# Fitting a Nanobody to a Helical Face of a DUF4404 Protein

A phenylalanine projects from a helix of the target, a DUF4404 domain-containing protein from Gammaproteobacteria. It shares a largely helical site with leucine, isoleucine and several charged side chains.

The target sequence, possibly one domain of the protein, is: MNTQILKNSREVLELILREKHDDIDSNTKLKVENLLNQINAELEGKTSSETTKRDILETFGVLLGVLNKGAKFVETILSILNP

The starting binder, a 122-residue nanobody, is: EVQLVESGGGLVQPGRSLTLSCAASGFTIDDYVMGWYRQAPGKQRELVAAIGEDGTLLADSVKGRFTISRDNAKNSIYLQMNSLRPEDTALYYCALHVYEDYGNKKRLKQYWGQGTQVTVSS

The predicted pose of the binder on its target:
Amino acid sequence: MNTQILKNSREVLELILREKHDDIDSNTKLKVENLLNQINAELEGKTSSETTKRDILETFGVLLGVLNKGAKFVETILSILNP
Amino acid sequence: EVQLVESGGGLVQPGRSLTLSCAASGFTIDDYVMGWYRQAPGKQRELVAAIGEDGTLLADSVKGRFTISRDNAKNSIYLQMNSLRPEDTALYYCALHVYEDYGNKKRLKQYWGQGTQVTVSS
Repeated sequence: MNTQILKNSREVLELILREKHDDIDSNTKLKVENLLNQINAELEGKTSSETTKRDILETFGVLLGVLNKGAKFVETILSILNP
Repeated sequence: EVQLVESGGGLVQPGRSLTLSCAASGFTIDDYVMGWYRQAPGKQRELVAAIGEDGTLLADSVKGRFTISRDNAKNSIYLQMNSLRPEDTALYYCALHVYEDYGNKKRLKQYWGQGTQVTVSS
């Protein structure tokens, strides 16, 4: 997995947790936190996972589906960072 | 005609502050994600901050020091730059982000201002 894609994905996930936590349910929040742990471990070289790209795409798909407010902003930021 | 005009750049000492402004014309900013980017000599242009109706983002390197804001009545966005450091030296650009249809998919198109220079030096 491209290190820059991992860093960019982490930045957007952290944005969502920081600014949109009231707009997502606890199960979705846990999914985001687990993915952040997976991304951090891979960036630190502690793990290597072929499923990380799939997990990133799936999690953003869920997030864009549940965010009524902020979905347009998040989608645009993702396009800027991971074209 | 879409136009973005940056202003407020200059030469300042480390630790000082600047406020950059971007006045927009030819569209209403509150419908779009607007951003500040910077490019230092020999480096790639990087996103510094973004703002939309639904949220904001600051790059990690400027969190706690920079703030992005917008004023819909003046059709403008601003970048408040505090605690400036030499590594903040760059040409700063305002950008508009528009999704356009491209065949059966969408693409992000960016419109740029001319840039305003910020130089942080003793």

Numbering runs sequentially along each chain and follows no antibody scheme. All structures and binding effects here are computational predictions, with no experimental measurement behind them.

That phenylalanine is the target's Phe73, initially covered by the binder's Val33 in CDR1 and Ala50 and Leu57 in CDR2. The third binding loop, CDR3, lies along target residues Glu75, Thr76, Ser79 and Ile80. Each candidate makes one substitution in the best design so far and is compared with it.

## CDR3 and the far end of CDR2

The first candidate, Leu108→Phe, replaces a CDR3 leucine that rests against the target's Ser79 and Ile80. The prediction reads as a large loss in affinity, and leucine stays. The variant cannot be placed reliably on the target, so its contacts are unknown; a rigid ring may be hard to accommodate here.

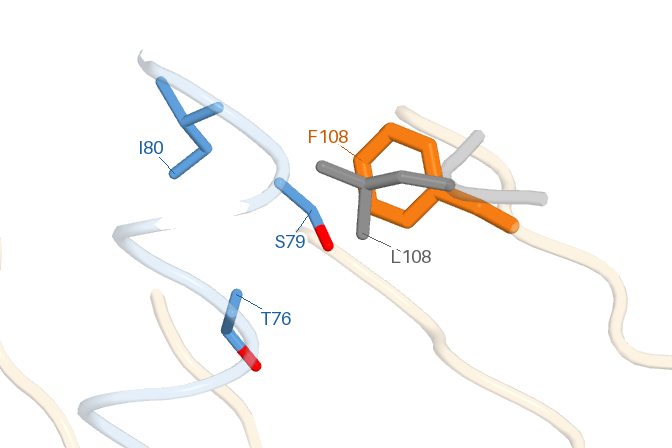
Leu108→Phe overlaid on the earlier design's pose, with the old side chain gray, the new one orange, and target Thr76, Ser79 and Ile80 blue. In every panel, a dashed line is a polar contact in that particular model; the description keeps to bonds found in a majority of the models.

Ala59→Tyr enlarges a CDR2 residue that only grazes the target's Glu11. Predicted binding improves, and tyrosine is carried forward. It hydrogen-bonds to target Asn8 and lies against Glu11 and Leu81, while binder Leu57 loses its contact with Glu11. The longer reach plausibly helps in this setting.

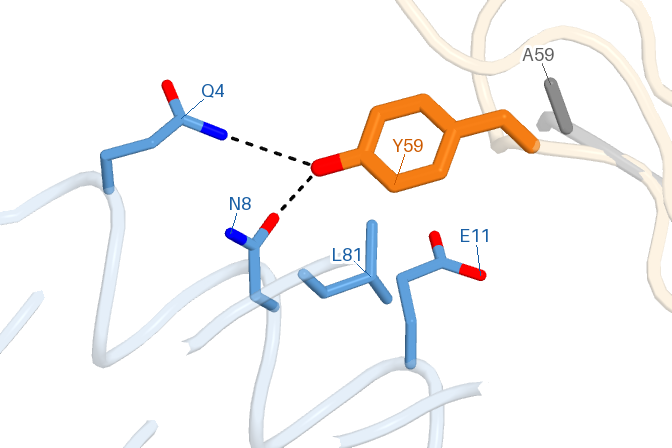
Ala59→Tyr beside target Gln4, Asn8, Glu11 and Leu81.

Tyr99→Trp alters a CDR3 ring that covers the target's Glu75 and Thr76 and hydrogen-bonds to Ser79 and the Glu75 backbone. The substitution appears beneficial to modelled binding and is kept. Tryptophan spans all three residues and hydrogen-bonds to Thr76, suggesting that a broader ring suits this helix surface. Elsewhere, binder Leu108 meets target Thr76, and binder Asp60 gains a backbone hydrogen bond with target Glu11.

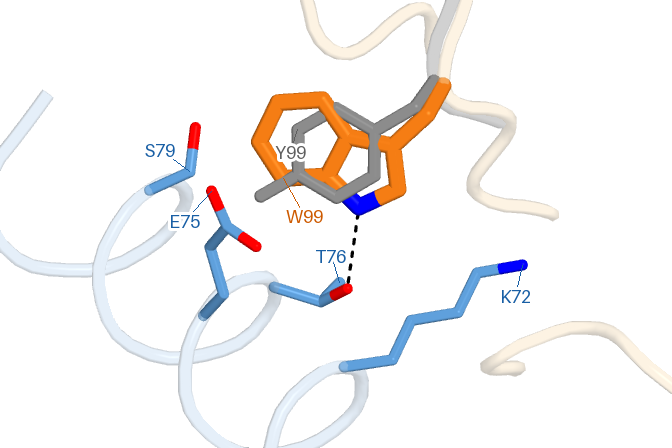
Tyr99→Trp beside target Lys72, Glu75, Thr76 and Ser79.

Trp99→Asn exchanges that broad ring for a small amide. This is predicted to weaken binding, so tryptophan remains. Asparagine still hydrogen-bonds to target Thr76, but the ring's packing disappears, as does binder Leu108's contact with Thr76. Surface coverage therefore seems to matter beyond the hydrogen bond.

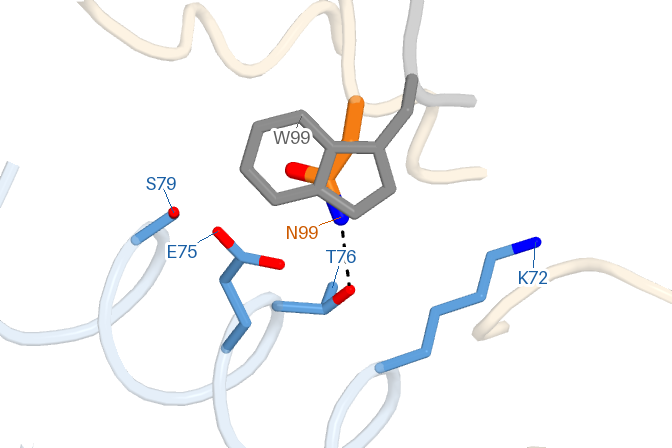
Trp99→Asn beside target Lys72, Glu75, Thr76 and Ser79.

## CDR2 between the target's Lys20 and Phe73

Gly55→Asn adds a side chain where the binder only brushes the target's Glu19 and Phe73. Relative to the best design so far, computed binding deteriorates, and glycine stays. Asparagine hydrogen-bonds to Glu19 and touches Phe73, but binder Asp54 and Asp60 lose their backbone hydrogen bonds with target Lys20 and Glu11, respectively. A short polar group may offer too little in return.

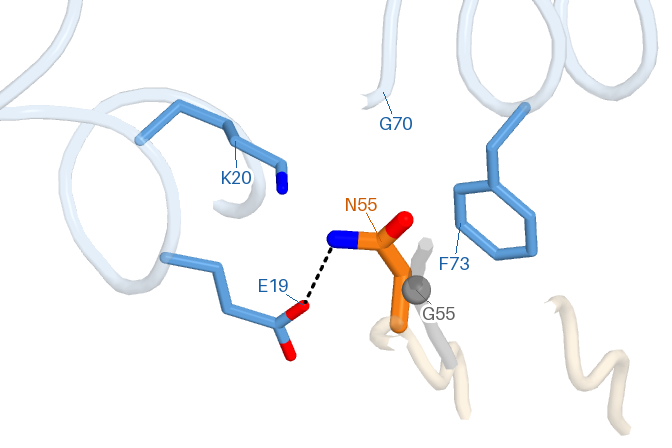
Gly55→Asn beside target Glu19, Lys20, Gly70 and Phe73.

Gly55→Met puts a long, flexible side chain at the same lightly engaged position. The prediction points to a gain in affinity, and methionine is adopted. It nestles among target Leu15, Lys20, Gly70, Phe73 and Val74, probably burying nonpolar surface that glycine leaves open. Binder Asp54 trades its backbone hydrogen bond with Lys20 for a salt bridge, and binder Asp31 and Thr56 gain backbone hydrogen bonds with target Lys72 and Glu19, respectively. Binder Asp60 loses both its hydrogen bond and its like-charge approach to target Glu11.

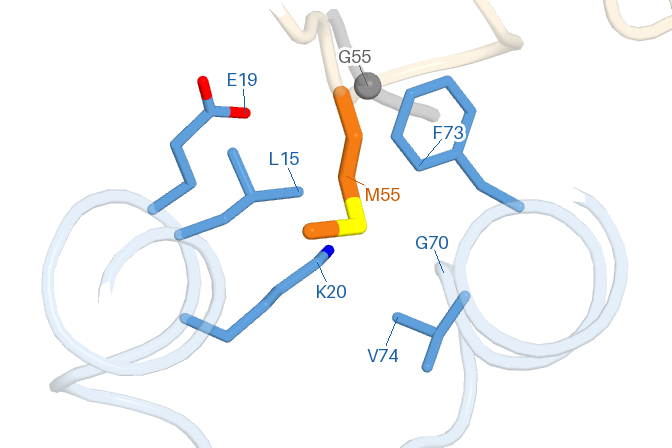
Gly55→Met among target Leu15, Glu19, Lys20, Gly70, Phe73 and Val74.

Met55→Glu brings a negative charge into that cluster of contacts. Predicted binding is weakened, and methionine is retained. Glutamate still lies against target Lys20 and Phe73 and forms a salt bridge with Lys20, but binder Asp54 loses its own. Packing against target Leu15, Gly70 and Val74 also goes, so the candidate seems to sacrifice nonpolar contact merely to relocate a charge pair.

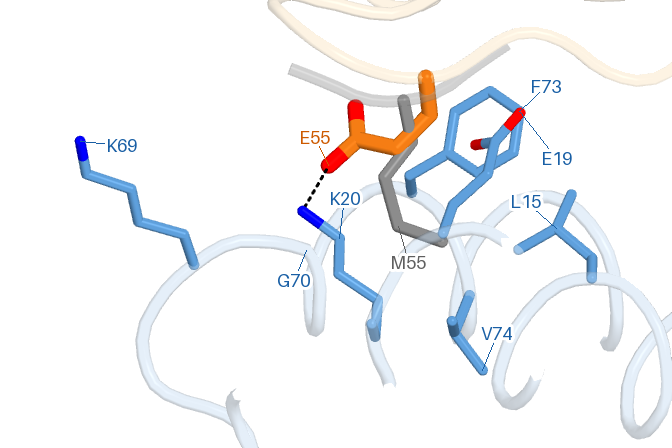
Met55→Glu among target Leu15, Lys20, Gly70, Phe73 and Val74.

## The CDR2 stretch beside the target's Glu11

Leu57→Phe changes a residue touching the target's Glu11, Leu15, Phe73 and Ile77. It appears inconsequential for predicted binding, and leucine stays. The ring exchanges Glu11 for target Leu81 and keeps the other contacts, while binder Tyr59 also loses Glu11. The gains and losses may roughly cancel.

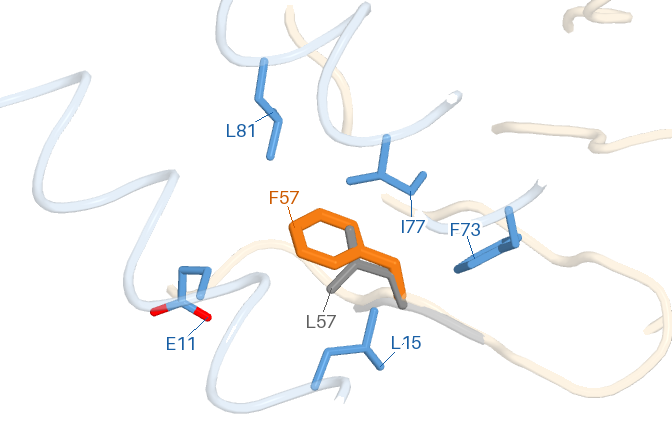
Leu57→Phe beside target Glu11, Leu15, Phe73, Ile77 and Leu81.

Tyr59→Ala removes a side chain that now hydrogen-bonds to the target's Gln4 and Asn8 and rests on Glu11 and Leu81. This is predicted to leave binding about as it is, and tyrosine remains. Alanine makes no lasting target contact, so the contacts do not explain the result. Perhaps the substitutions adopted at positions 99 and 55 have made tyrosine less important.

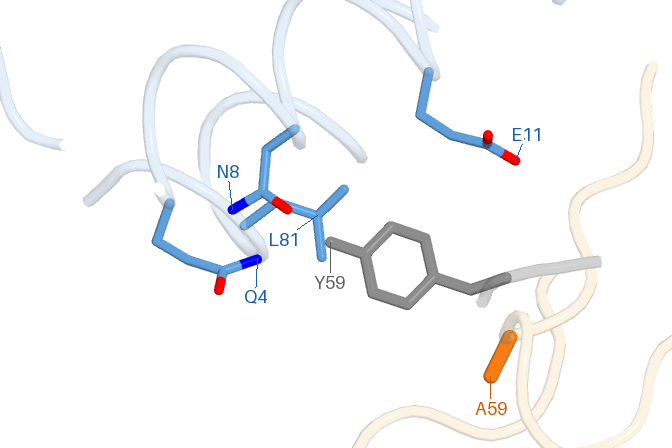
Tyr59→Ala beside target Gln4, Asn8, Glu11 and Leu81.

Leu58→Ile shifts the branch point of a residue that scarcely reaches the target's Glu11. Computed binding persists essentially unchanged, and leucine is kept. Isoleucine is equally peripheral, which probably explains the indifference.

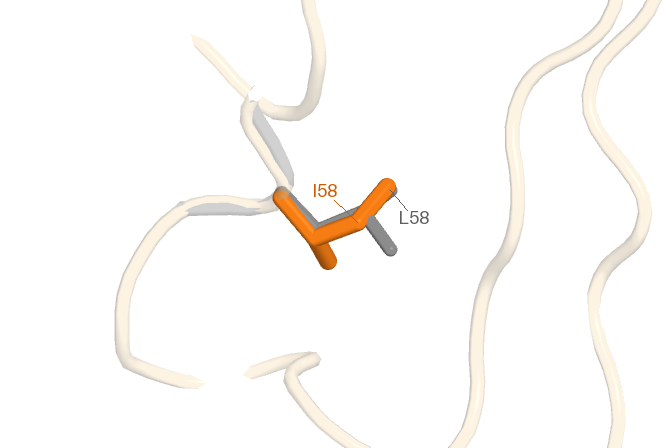
Leu58→Ile, with no target residue close enough to be drawn.

## CDR2 around the target's Gly70 and Phe73

Met55→Phe places a ring where methionine meets the target's Leu15, Lys20, Gly70, Phe73 and Val74. The prediction reads as a large loss in affinity, so methionine stays. No dependable bound arrangement emerges. Both residues are hydrophobic, so the likely difficulty is the ring's width and rigidity.

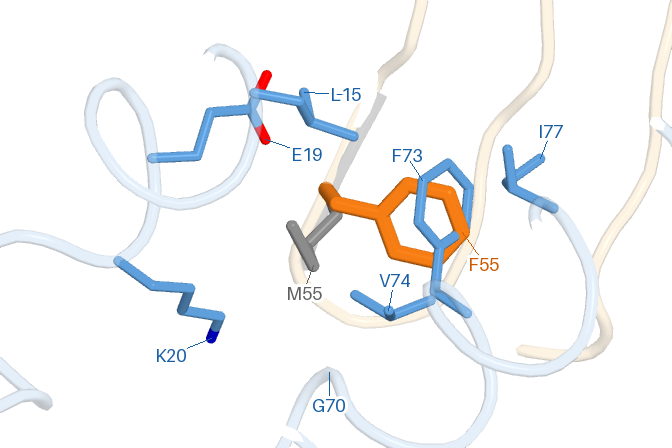
Met55→Phe overlaid on the earlier design's pose, among target Leu15, Lys20, Phe73, Val74 and Ile77.

Asp54→Leu replaces an acid that forms a salt bridge with the target's Lys20 and leans on Lys69. Modelled binding is weakened, and aspartate remains. Leucine preserves the Lys69 contact but cannot pair with Lys20, suggesting that the charge is useful here.

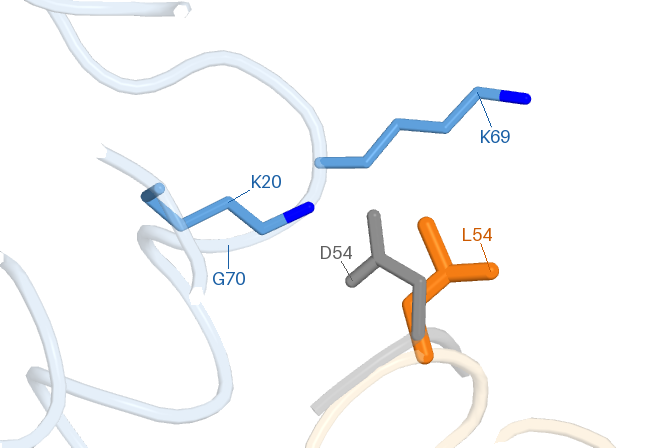
Asp54→Leu beside target Lys20, Lys69 and Gly70.

Ala50→Phe enlarges a small side chain lying against the target's Phe73. It appears detrimental to predicted binding, and alanine is retained. The ring additionally reaches target Ile77 and Ile80, and binder Leu108 gains contact with Ile80. However, binder Tyr59 stops resting on target Glu11, and binder Asp60 approaches that like charge. The added bulk may shift the interface unfavorably despite the extra packing.

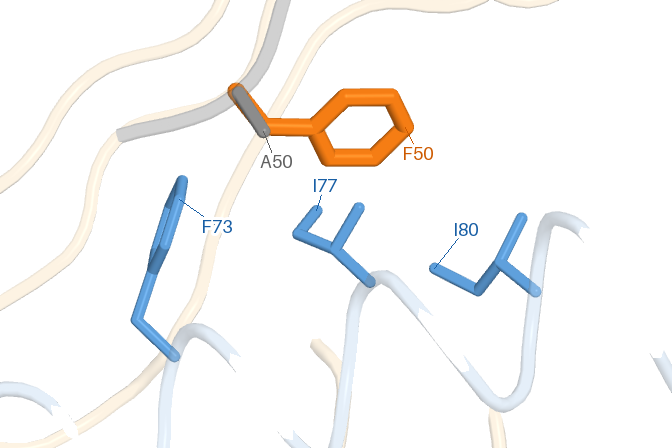
Ala50→Phe beside target Phe73, Ile77 and Ile80.

Thr56→Ile changes a residue linked to the target's Glu19 by a backbone hydrogen bond. This is expected to leave binding much as it is, and threonine stays. The bond survives, consistent with a minor role for the side chain, although binder Asp31 loses its backbone hydrogen bond with target Lys72.

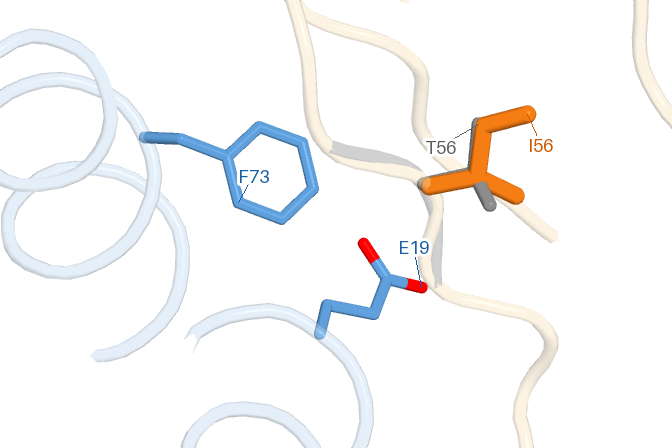
Thr56→Ile beside target Glu19 and Phe73.

Met55→Trp sets a double ring in methionine's place among the target's Leu15, Lys20, Gly70, Phe73 and Val74. Relative to the best design so far, predicted binding deteriorates sharply, and methionine remains. As with phenylalanine, the binder's placement is uncertain, supporting the inference that this space needs a slender side chain.

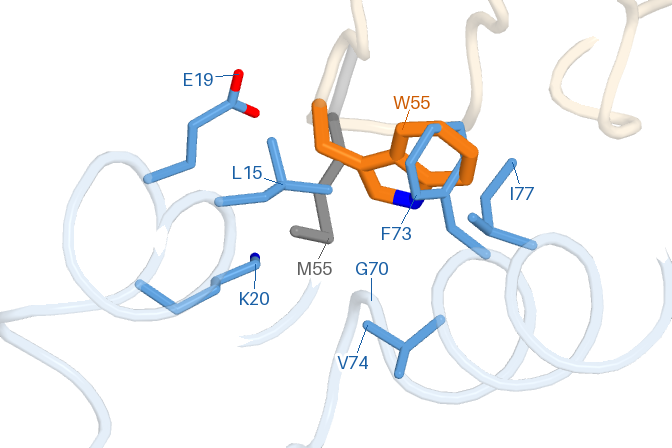
Met55→Trp overlaid on the earlier design's pose, among target Leu15, Lys20, Phe73, Val74 and Ile77.

## CDR3 against the target's Thr76

Leu108→Tyr replaces a leucine that now sits against the target's Thr76. The prediction indicates a loss in affinity, and leucine is kept. Tyrosine only skims target Thr76 and Ile80, and binder Asp31 loses its backbone hydrogen bond with target Lys72. An aromatic ring again seems to fit poorly here.

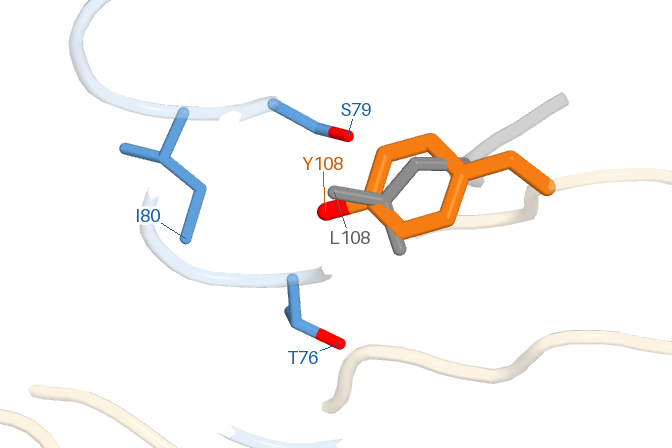
Leu108→Tyr beside target Thr76, Ser79 and Ile80.

Leu108→Gly removes the same side chain from its place against target Thr76. Computed binding is weakened, so leucine stays. Glycine makes no sustained target contact, and binder Asp31 again loses its hydrogen bond. Since both rings and glycine fare worse, a medium-sized aliphatic residue seems the best match.

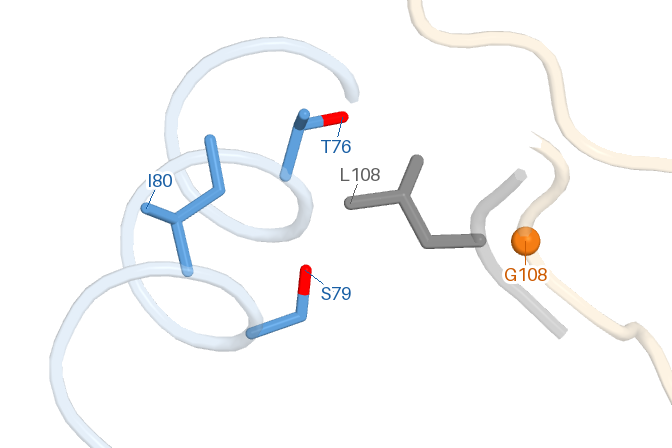
Leu108→Gly beside target Thr76, Ser79 and Ile80.

## The whole interface

The best design overall carries Gly55→Met, Ala59→Tyr and Tyr99→Trp. It is predicted to bind far better than the starting nanobody, and its interface is modelled with confidence.

Its sequence is: EVQLVESGGGLVQPGRSLTLSCAASGFTIDDYVMGWYRQAPGKQRELVAAIGEDMTLLYDSVKGRFTISRDNAKNSIYLQMNSLRPEDTALYYCALHVWEDYGNKKRLKQYWGQGTQVTVSS

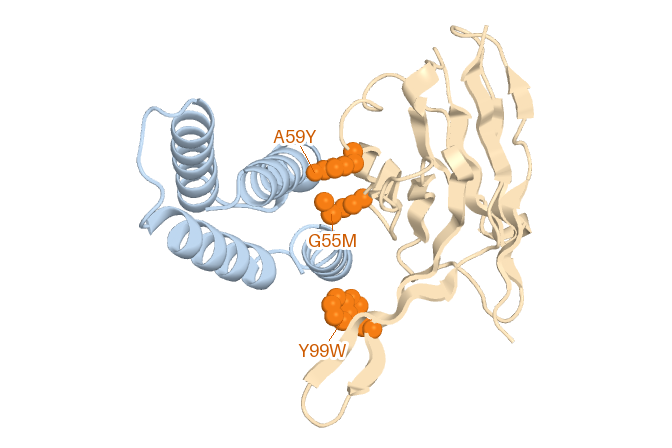
The final complex, with the target pale blue, the binder pale orange, and side chains that differ from the start as orange spheres.

The predictions favor a binder that covers the nonpolar surface around the target's Phe73 with side chains of well-matched size. In CDR2, that means flexible methionine at position 55, small alanine at 50, and aspartate at 54 to pair with target Lys20. In CDR3, they favor broad tryptophan at 99 and leucine at 108, both against target Thr76. Binder Val33, Tyr37, Leu47 and His97 complete the packing over target Phe73, Thr76 and Ile80, though no candidate tests them.

Tyrosine at binder position 59 helps when introduced but later seems dispensable, and positions 56 to 58 tolerate the substitutions tried. The predictions argue against aromatic rings at 50, 55 and 108, asparagine or glutamate at 55, a nonpolar replacement at 54, and much smaller side chains at 99 or 108.